Researcher: A leucine sits on a strand face of the target, with acidic residues to either side. The target is a DUF3244 domain-containing protein from Prevotellaceae: MKVFNSFFLWYIYFFLLLLYKKYRKIMKKKLLILMISLIVQYVPIHASNGIESINLRPIYDESRIGTPIKRTPTYVPLIGIDGHTLIRLQDATNQTFLVEILQGEEVVYSFTWDFQTPSIMFQTDLKGEYSIILSSASIKYIGTLYIE

The starting minibinder, with two helices against that face, is: SPPFHAFWKFVMTELLKEKIKIAKRNIKRYKITIKNTKNIIKKIKKDKGKDSKQEKKNRIRNWRKAIKLLKRKIKKLKRKLRRYKRQLRAVEAA

Predicted complex (target, then binder):
Amino acid sequence: MKVFNSFFLWYIYFFLLLLYKKYRKIMKKKLLILMISLIVQYVPIHASNGIESINLRPIYDESRIGTPIKRTPTYVPLIGIDGHTLIRLQDATNQTFLVEILQGEEVVYSFTWDFQTPSIMFQTDLKGEYSIILSSASIKYIGTLYIE
Amino acid sequence: SPPFHAFWKFVMTELLKEKIKIAKRNIKRYKITIKNTKNIIKKIKKDKGKDSKQEKKNRIRNWRKAIKLLKRKIKKLKRKLRRYKRQLRAVEAA
């Protein structure tokens, strides 16, 4: 009981101490980020030759003071992606969104998208899986984005 | 124990330094997005296309709302940045 817990903690402590001493001089910021990010699991990536829809769901910004518990909106924007082009999959509207592409906490790309415009190409060397956020004054929508 | 404290201090220091860097990069990116959005508003004002004056006013209002949102995000990030810097000083002093 106590002996097993202490013994395990000593091995963890000793192992962490050895890693600390070994990597103290050479540990780089990118390695630390990778260690923190290891909890993300990657799913198999499907090759696609067309427009792939992005499943958006609403989120509420809890940082606003006095904001009540979230409400499900009746409207969710319909968008898709084809390579580096975001495509509006709904009728044109007078809405404008702030679009953010994120990797973890970092906004790796951002721009504004007027839904009068049917598509918008973003210039980037990004490849892989990212989060995408569409923000208006009242609500945010989040989804997962794969960039080929 | 002293070795565990040194490891904790190193990890927390590097984590906080990275959060500070990310926050600074995000602020810079939002400032660029604001500049680009202001340029879009200028193009809308000069556009002699088919849009009515009211349609043009509505489009400009929406783009200005996006700028306001970006300014709020920058303000929030500046508050986080001050907090991370305070936390970093506390970890370094411990």
């Amino acid at each position: 009981m106590k002996v097993f817990n202490s013994f395990f903690l000593w091995y963890i402590y000793f192992f962490l101490l050895l890693l600390y001493k070994k990597y103290r001089k050479i540990m780089k910021k990118k390695l630390l980020i990778l260690m923190i990010s290891l909890i993300v699991q990657y799913v198999p990536i499907h090759a696609s030759n067309g427009i792939e829809s992005i499943n958006l769901r609403p989120i509420y910004d809890e940082s606003r003071i006095g904001t009540p518990i979230k409400r499900t909106p009746t409207y969710v924007p319909l968008i898709g992606i084809d390579g580096h082009t975001l495509i509006r999959l709904q009728d044109a509207t007078n809405q404008t969104f702030l679009v953010e592409i994120l990797q973890g906490e970092e906004v790796v790309y951002s721009f504004t998208w007027d839904f009068q415009t049917p598509s918008i190409m973003f210039q980037t060397d990004l490849k892989g899986e990212y989060s995408i956020i569409l923000s208006s004054a009242s609500i945010k929508y989040i989804g997962t984005l794969y960039i080929e | 124990s002293p070795p565990f404290h040194a490891f904790w201090k190193f990890v927390m220091t590097e984590l906080l330094k990275e959060k500070i860097k990310i926050a600074k990069r995000n602020i810079k990116r939002y400032k660029i997005t604001i500049k680009n959005t202001k340029n879009i508003i200028k193009k809308i004002k000069k556009d002699k296309g088919k849009d009515s004056k009211q349609e043009k006013k509505n489009r400009i209002r929406n783009w200005r709302k996006a700028i306001k949102l970006l300014k709020r995000k920058i303000k929030k990030l500046k508050r986080k940045l001050r907090r991370y810097k305070r936390q970093l000083r506390a970890v370094e002093a411990a």

Modeller: Every structure and outcome here is a computer prediction, and none is measured.

Researcher: What about Phe4→Tyr, Val11→Leu and Arg29→Tyr in the binder's first helix?

Modeller: Only Arg29 has steady contacts, lying along target Val107 to Tyr109 and hydrogen-bonding to the backbone. The mutant ranks far worse than the start and has no reliable placement. A ring may fit poorly there.

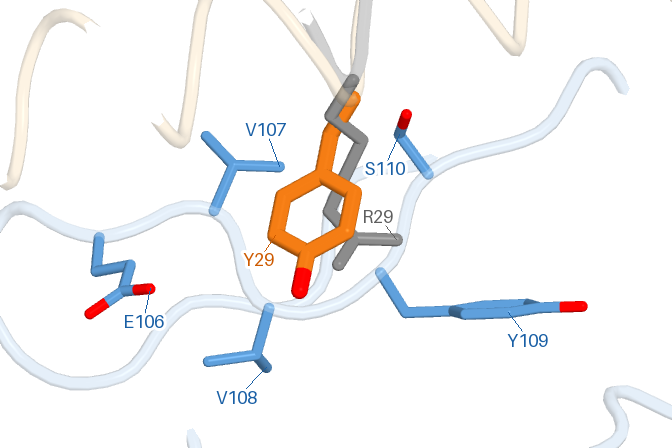
Arg29→Tyr overlaid on the earlier pose near target Val107 to Tyr109, with the old side chain gray, the new orange and target residues blue. Only one of the repeated predictions is pictured each time, with dashes for its possible hydrogen bonds; the text counts only contacts that most of the models share.

Researcher: And Leu15→Ala, Asn26→Lys and Asn62→Leu?

Modeller: Leu15 has no lasting contact. Asn26 bonds to the target backbone at Glu105 and Val107, and Asn62, in the second helix, at Asn94. This ranks far worse, with uncertain docking, plausibly because both backbone-binding amides are gone.

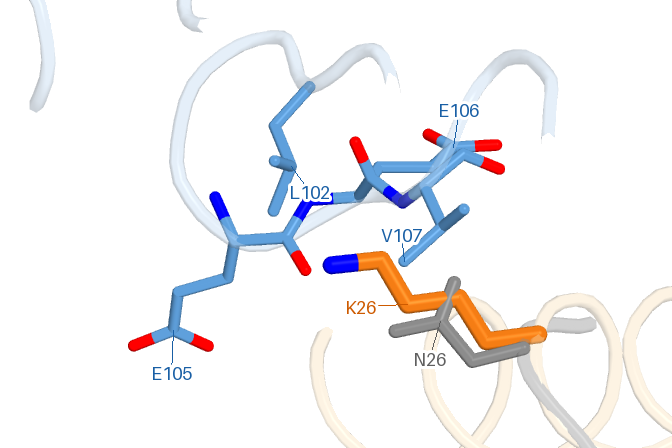
Asn26→Lys overlaid on the earlier pose near target Glu105 to Val107.

Researcher: What of Arg59→Glu, Ala66→Pro and Lys73→Pro?

Modeller: Arg59 pairs with target Asp114, Ala66 grazes Thr112, and Lys73 rests on Leu98, that leucine, while pairing with Glu100. The ranking is far worse, and no clear pose emerges. Prolines probably disrupt the second helix, and Glu59 would face a like charge.

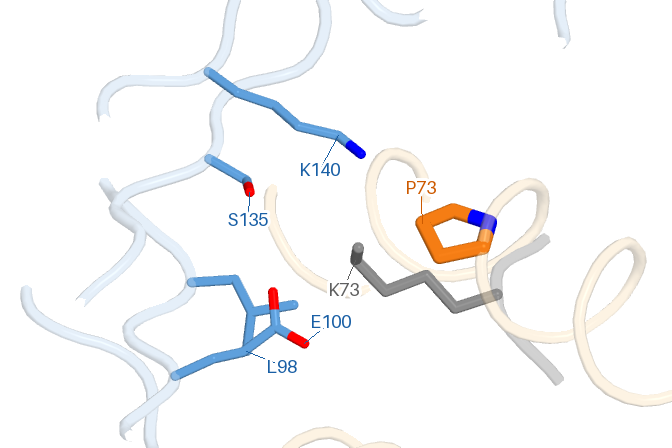
Lys73→Pro overlaid on the earlier pose near target Leu98 and Glu100.

Researcher: How about Lys21→Gln, Ala66→Gln and Lys76→Thr?

Modeller: Lys21 has no steady partner, Ala66 grazes target Thr112, and Lys76 brushes Asp61 and Ser63. It ranks worse. Gln66 bonds to the target backbone at Thr96 and Leu98, but the pose shifts and binder Leu69 leaves Ser135. The longer side chain may crowd the interface.

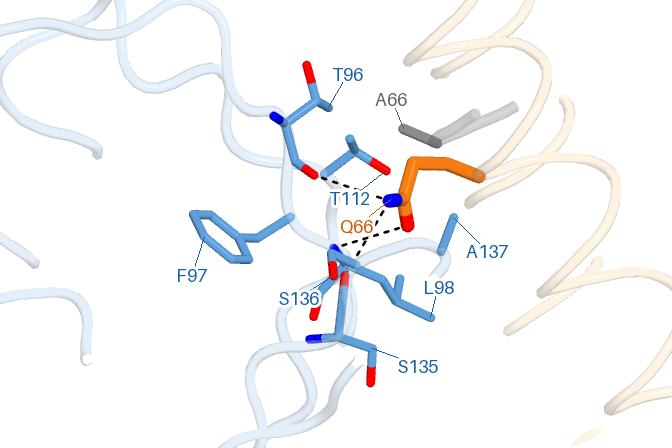
Ala66→Gln near target Thr96, Leu98 and Thr112.

Researcher: And Phe7→Tyr, Arg29→Val and Leu70→Val?

Modeller: Phe7 has no steady contact, Arg29 holds the target backbone, and Leu70 leans on Leu98. This mutant ranks better and becomes the best design so far. Val29 meets target Tyr109 and Ser110, and Val70 keeps Leu98. Compact side chains may seat the helices more easily, though no edit can be singled out.

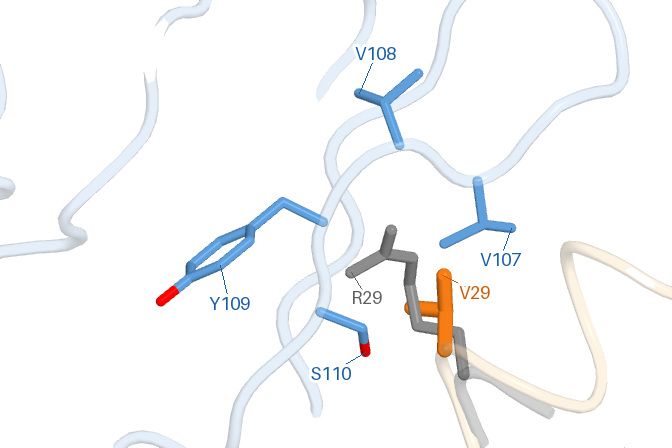
Arg29→Val near target Tyr109 and Ser110.

Researcher: On that design, what do Lys21→Glu and Lys65→Glu do?

Modeller: Neither lysine holds the target. The mutant ranks better, and both edits stay. The glutamates make no steady contacts either, so the interface doesn't explain it. Trimming the binder's large positive charge might help its helices.

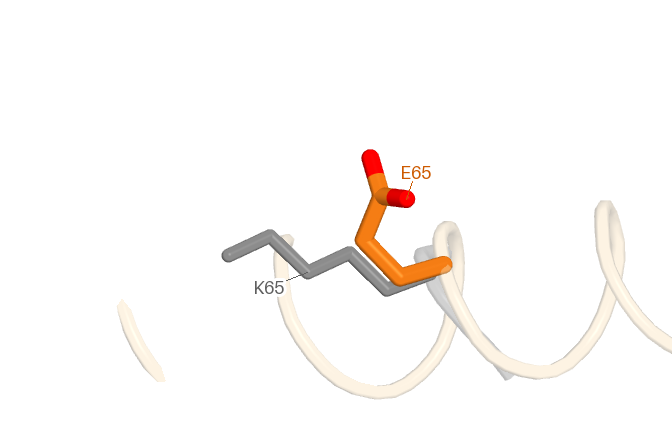
Lys65→Glu, with no target residue close enough to draw.

Researcher: Then Thr37→Asp, Asn58→Arg and Trp63→Tyr?

Modeller: Thr37 bonds to target Thr112, Asn58 has no regular partner, and Trp63 covers Thr96, Thr112 and Asp114. Together they rank better, giving a new best design so far. Asp37 keeps its bond, Tyr63 still covers Thr112 and Asp114, and Arg58 pairs with Asp114 and bonds to the Asn94 backbone. Binder Asn62 adds a bond to Thr96, and Ala66 settles against Thr112. The added polar links likely contribute.

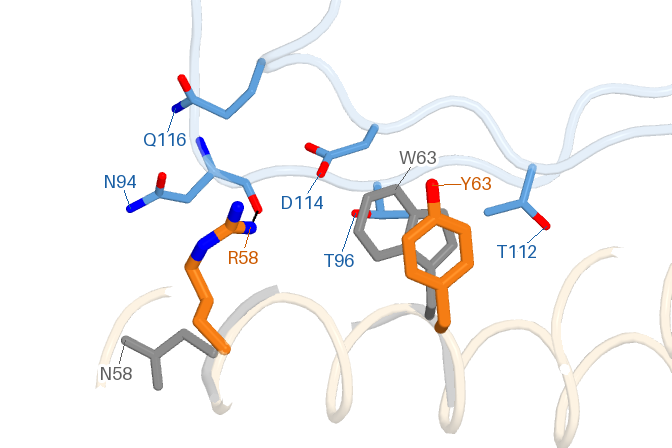
Trp63→Tyr and Asn58→Arg near target Asn94, Thr112 and Asp114.

Researcher: What about Thr33→Asn and Lys73→Arg?

Modeller: Thr33, in the first helix, bonds to the target's Ser110 backbone and touches Phe111. Lys73 spans Leu98 and Glu100. The mutant ranks about the same and is set aside. Asn33 bonds to Ser110 and Thr112, while Arg73 keeps Glu100 and trades Leu98 for Ser135. Similar chemistry seems to do similar work.

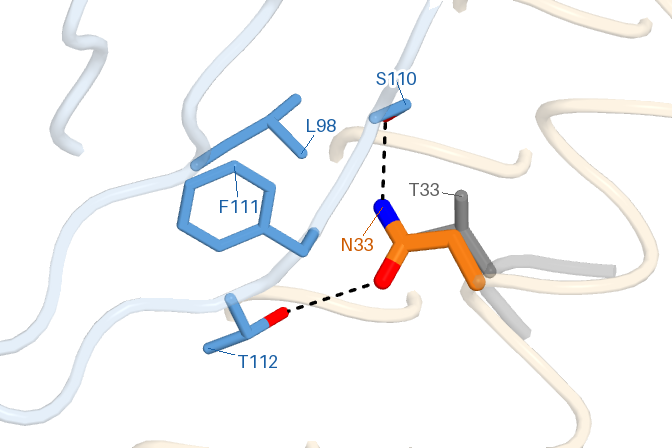
Thr33→Asn near target Ser110 to Thr112.

Researcher: And Tyr30→Arg, Asp37→Gln and Arg59→Ile?

Modeller: Tyr30 bonds to target Glu100 and lies against Val107, Asp37 bonds to Thr112, and Arg59 pairs with Asp114. This ranks far worse, without a dependable pose. Losing a ring and a salt bridge together may be too much.

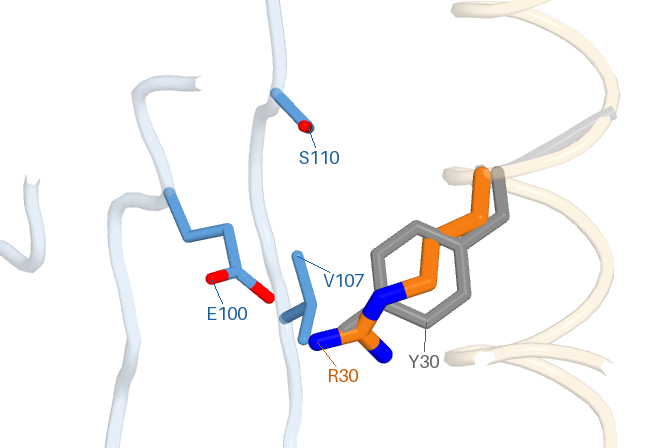
Tyr30→Arg overlaid on the earlier pose near target Glu100 and Val107.

Researcher: How do Ile22→Lys and Thr33→Phe fare?

Modeller: Ile22, in the first helix, rests against target Glu105 and Glu106, and Thr33 holds Ser110 and Phe111. They rank far worse, leaving the placement unresolved. Phenylalanine cannot make threonine's side-chain hydrogen bond and may be too large.

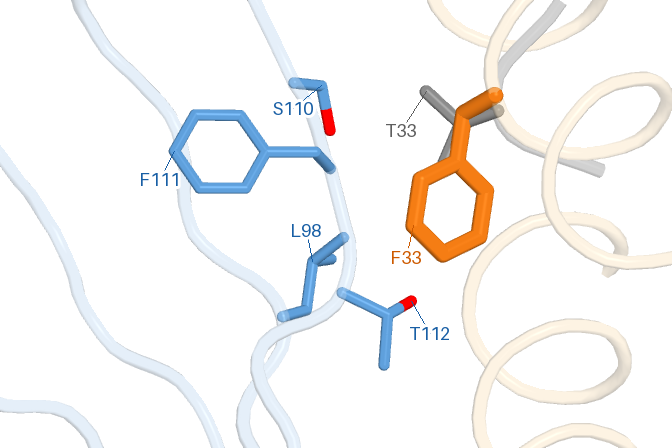
Thr33→Phe near target Ser110 and Phe111.

Researcher: What about Ile22→Tyr, Tyr30→Trp and Asp37→Phe?

Modeller: The old residues meet the target at Glu105 and Glu106, at Glu100 and Val107, and at Thr112, respectively. The mutant ranks far worse, and its docking is unclear. Three bulkier side chains along one helix probably hold it off the strands.

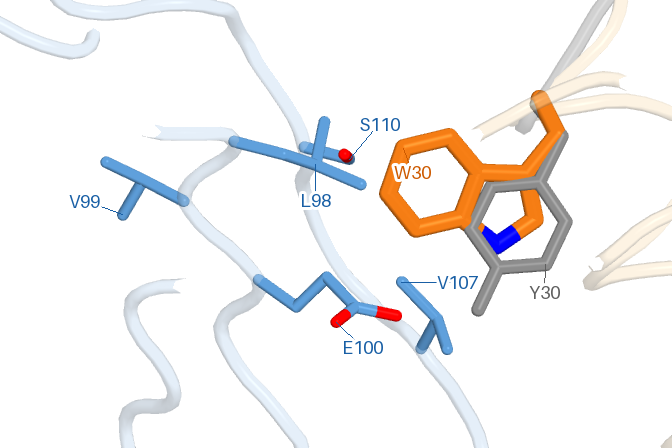
Tyr30→Trp overlaid on the earlier pose near target Glu100 and Val107.

Researcher: And Val29→Phe, Asp37→Ser and Lys73→Tyr?

Modeller: Val29 touches target Tyr109, Asp37 bonds to Thr112, and Lys73 spans Leu98 and Glu100. Again the ranking is far worse, with no trustworthy pose. A ring at 29 is suspect once more, but so is removing the charge opposite Glu100.

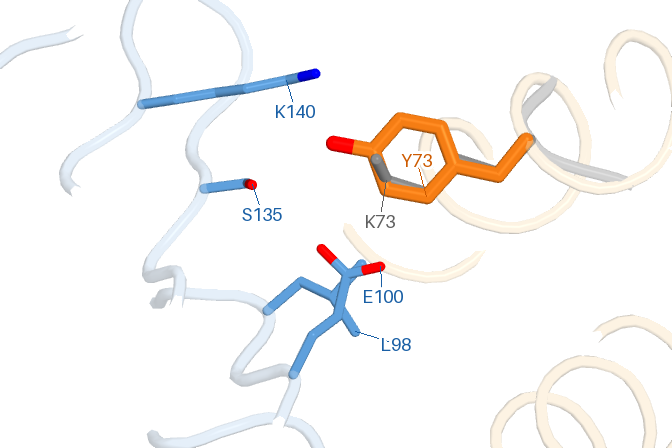
Lys73→Tyr overlaid on the earlier pose near target Leu98 and Glu100.

Researcher: What of Ile22→Lys with Arg58→Thr?

Modeller: Ile22 lies against target Glu105 and Glu106, and Arg58 links Asn94 and Asp114. The pair ranks worse. Lys22 only skims Glu106, Thr58 holds nothing, and binder Lys19 and Asn26 lose their links to Glu105. Both ends of the interface appear to loosen.

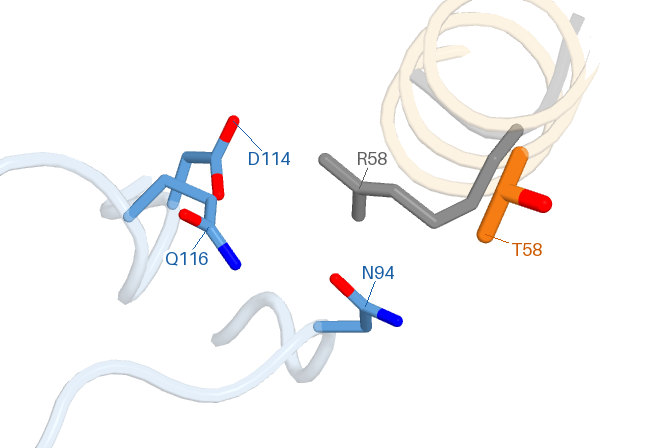
Arg58→Thr near target Asn94 and Asp114.

Researcher: And Tyr30→Gln, Asp37→Asn and Val70→Tyr?

Modeller: Tyr30 meets target Glu100 and Val107, Asp37 meets Thr112, and Val70 meets Leu98. This one ranks far worse. Both amides keep the hydrogen bonds, and Tyr70 adds bonds to Phe111 and Thr112. Yet Gln30 lets go of Val107, binder Val29 loses Tyr109, and Arg59 loses Asp114. The new ring may wedge the surfaces apart.

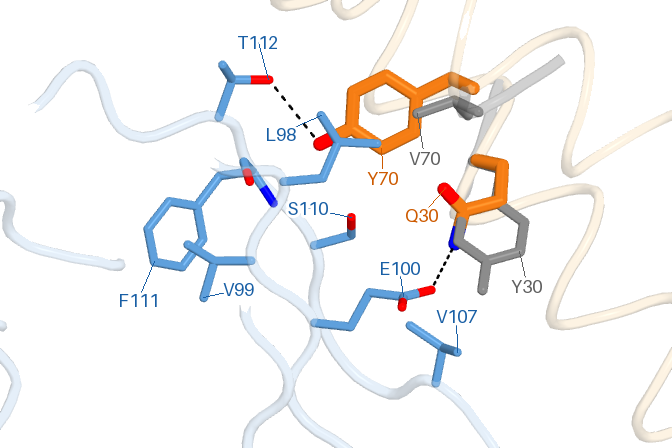
Val70→Tyr and Tyr30→Gln near target Leu98, Glu100 and Thr112.

Researcher: How about Asn26→Glu, Glu55→Asp and Asn62→Phe?

Modeller: Asn26 bonds to the target backbone at Glu105 and Val107, Glu55 brushes Gln116, and Asn62 bonds to Asn94 and Thr96. The mutant ranks worse. Glu26 keeps only the Val107 bond, Phe62 touches its partners without bonding, and binder Lys19 loses Glu105. Amides, which both donate and accept hydrogen bonds, seem better suited.

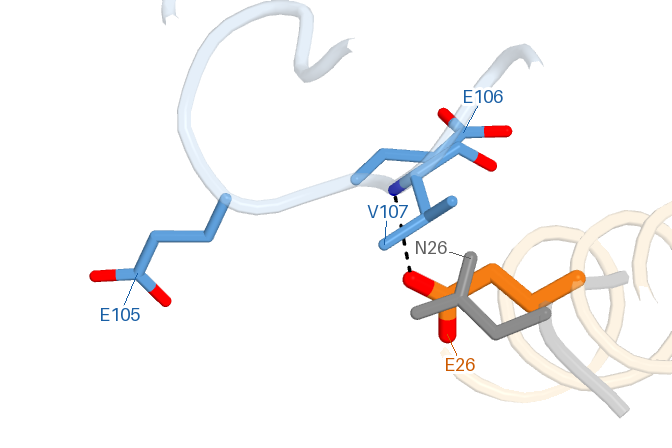
Asn26→Glu near target Glu105 to Val107.

Researcher: And Ile22→Asp, Asn26→Lys and Arg59→Ile?

Modeller: Ile22 and Asn26 hold the target's Glu105 to Val107 stretch, and Arg59 pairs with Asp114. These rank far worse. Asp22 sits near the like-charged Glu106, while Lys26 and Ile59 hardly reach the target. Repulsion probably compounds the lost bonds.

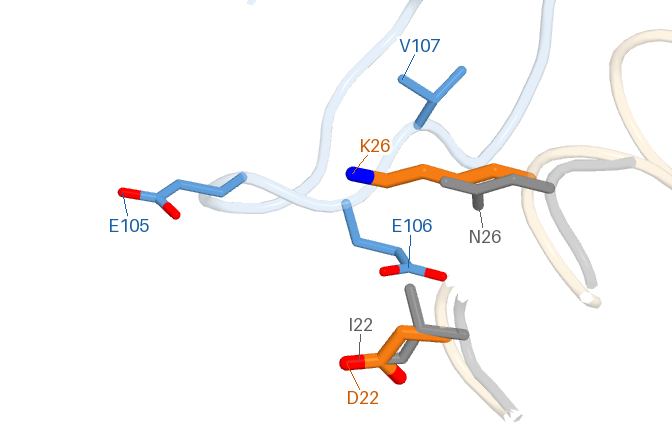
Asn26→Lys and Ile22→Asp near target Glu105 to Val107, with the old binder overlaid on the new pose.

Researcher: What about Val29→Arg, Lys76→Gln and Glu92→Leu?

Modeller: Only Val29 has a steady contact, with target Tyr109. The ranking is essentially unchanged, so the edits are not kept. Arg29 touches Tyr109 and regains a bond to the Val108 backbone, suggesting that valine is not essential here.

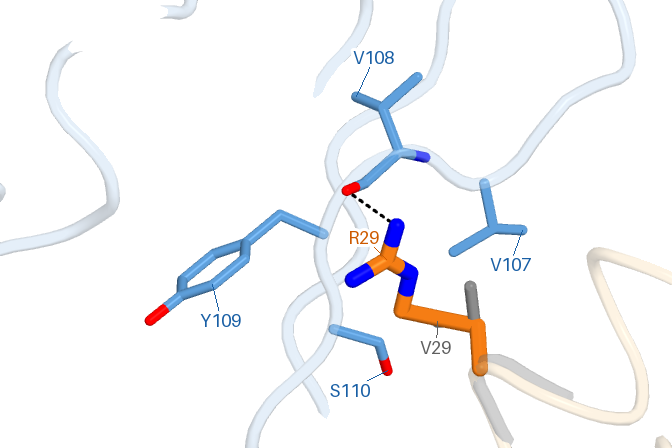
Val29→Arg near target Val108 and Tyr109.

Researcher: Which design is best overall?

Modeller: The one carrying Phe7→Tyr, Lys21→Glu, Arg29→Val, Thr37→Asp, Asn58→Arg, Trp63→Tyr, Lys65→Glu and Leu70→Val. It ranks far better than the start, with a confidently predicted interface: SPPFHAYWKFVMTELLKEKIEIAKRNIKVYKITIKNDKNIIKKIKKDKGKDSKQEKKRRIRNYREAIKLVKRKIKKLKRKLRRYKRQLRAVEAA

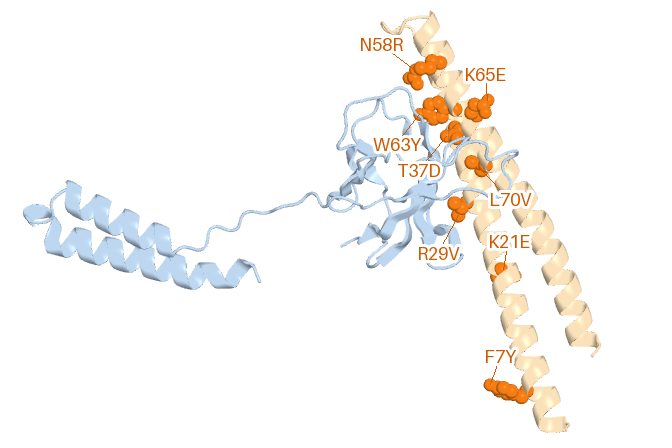
The final complex, with the target pale blue, the binder pale orange and side chains that differ from the start as orange spheres.

Researcher: So what does this target want?

Modeller: The predictions favor positive binder residues facing its acids: Lys19 and Arg25 at Glu105 and Glu106, Arg58 and Arg59 at Asp114, and lysine or arginine at 73 for Glu100. They favor asparagines at 26 and 62 for the target backbone, and small polar residues at 33 and 37 for Ser110 and Thr112. Binder Ile22, Tyr30 and Tyr63 supply close packing, Ala66 stays small, and Leu69 and Val70 cover target Leu98, while 29 accepts valine or arginine.

They disfavor helix prolines, charges at 22, acids at 26 or 59, and new rings at 29, 33, 37 or 70. Every mutant combines edits, so these single-position preferences remain inferences.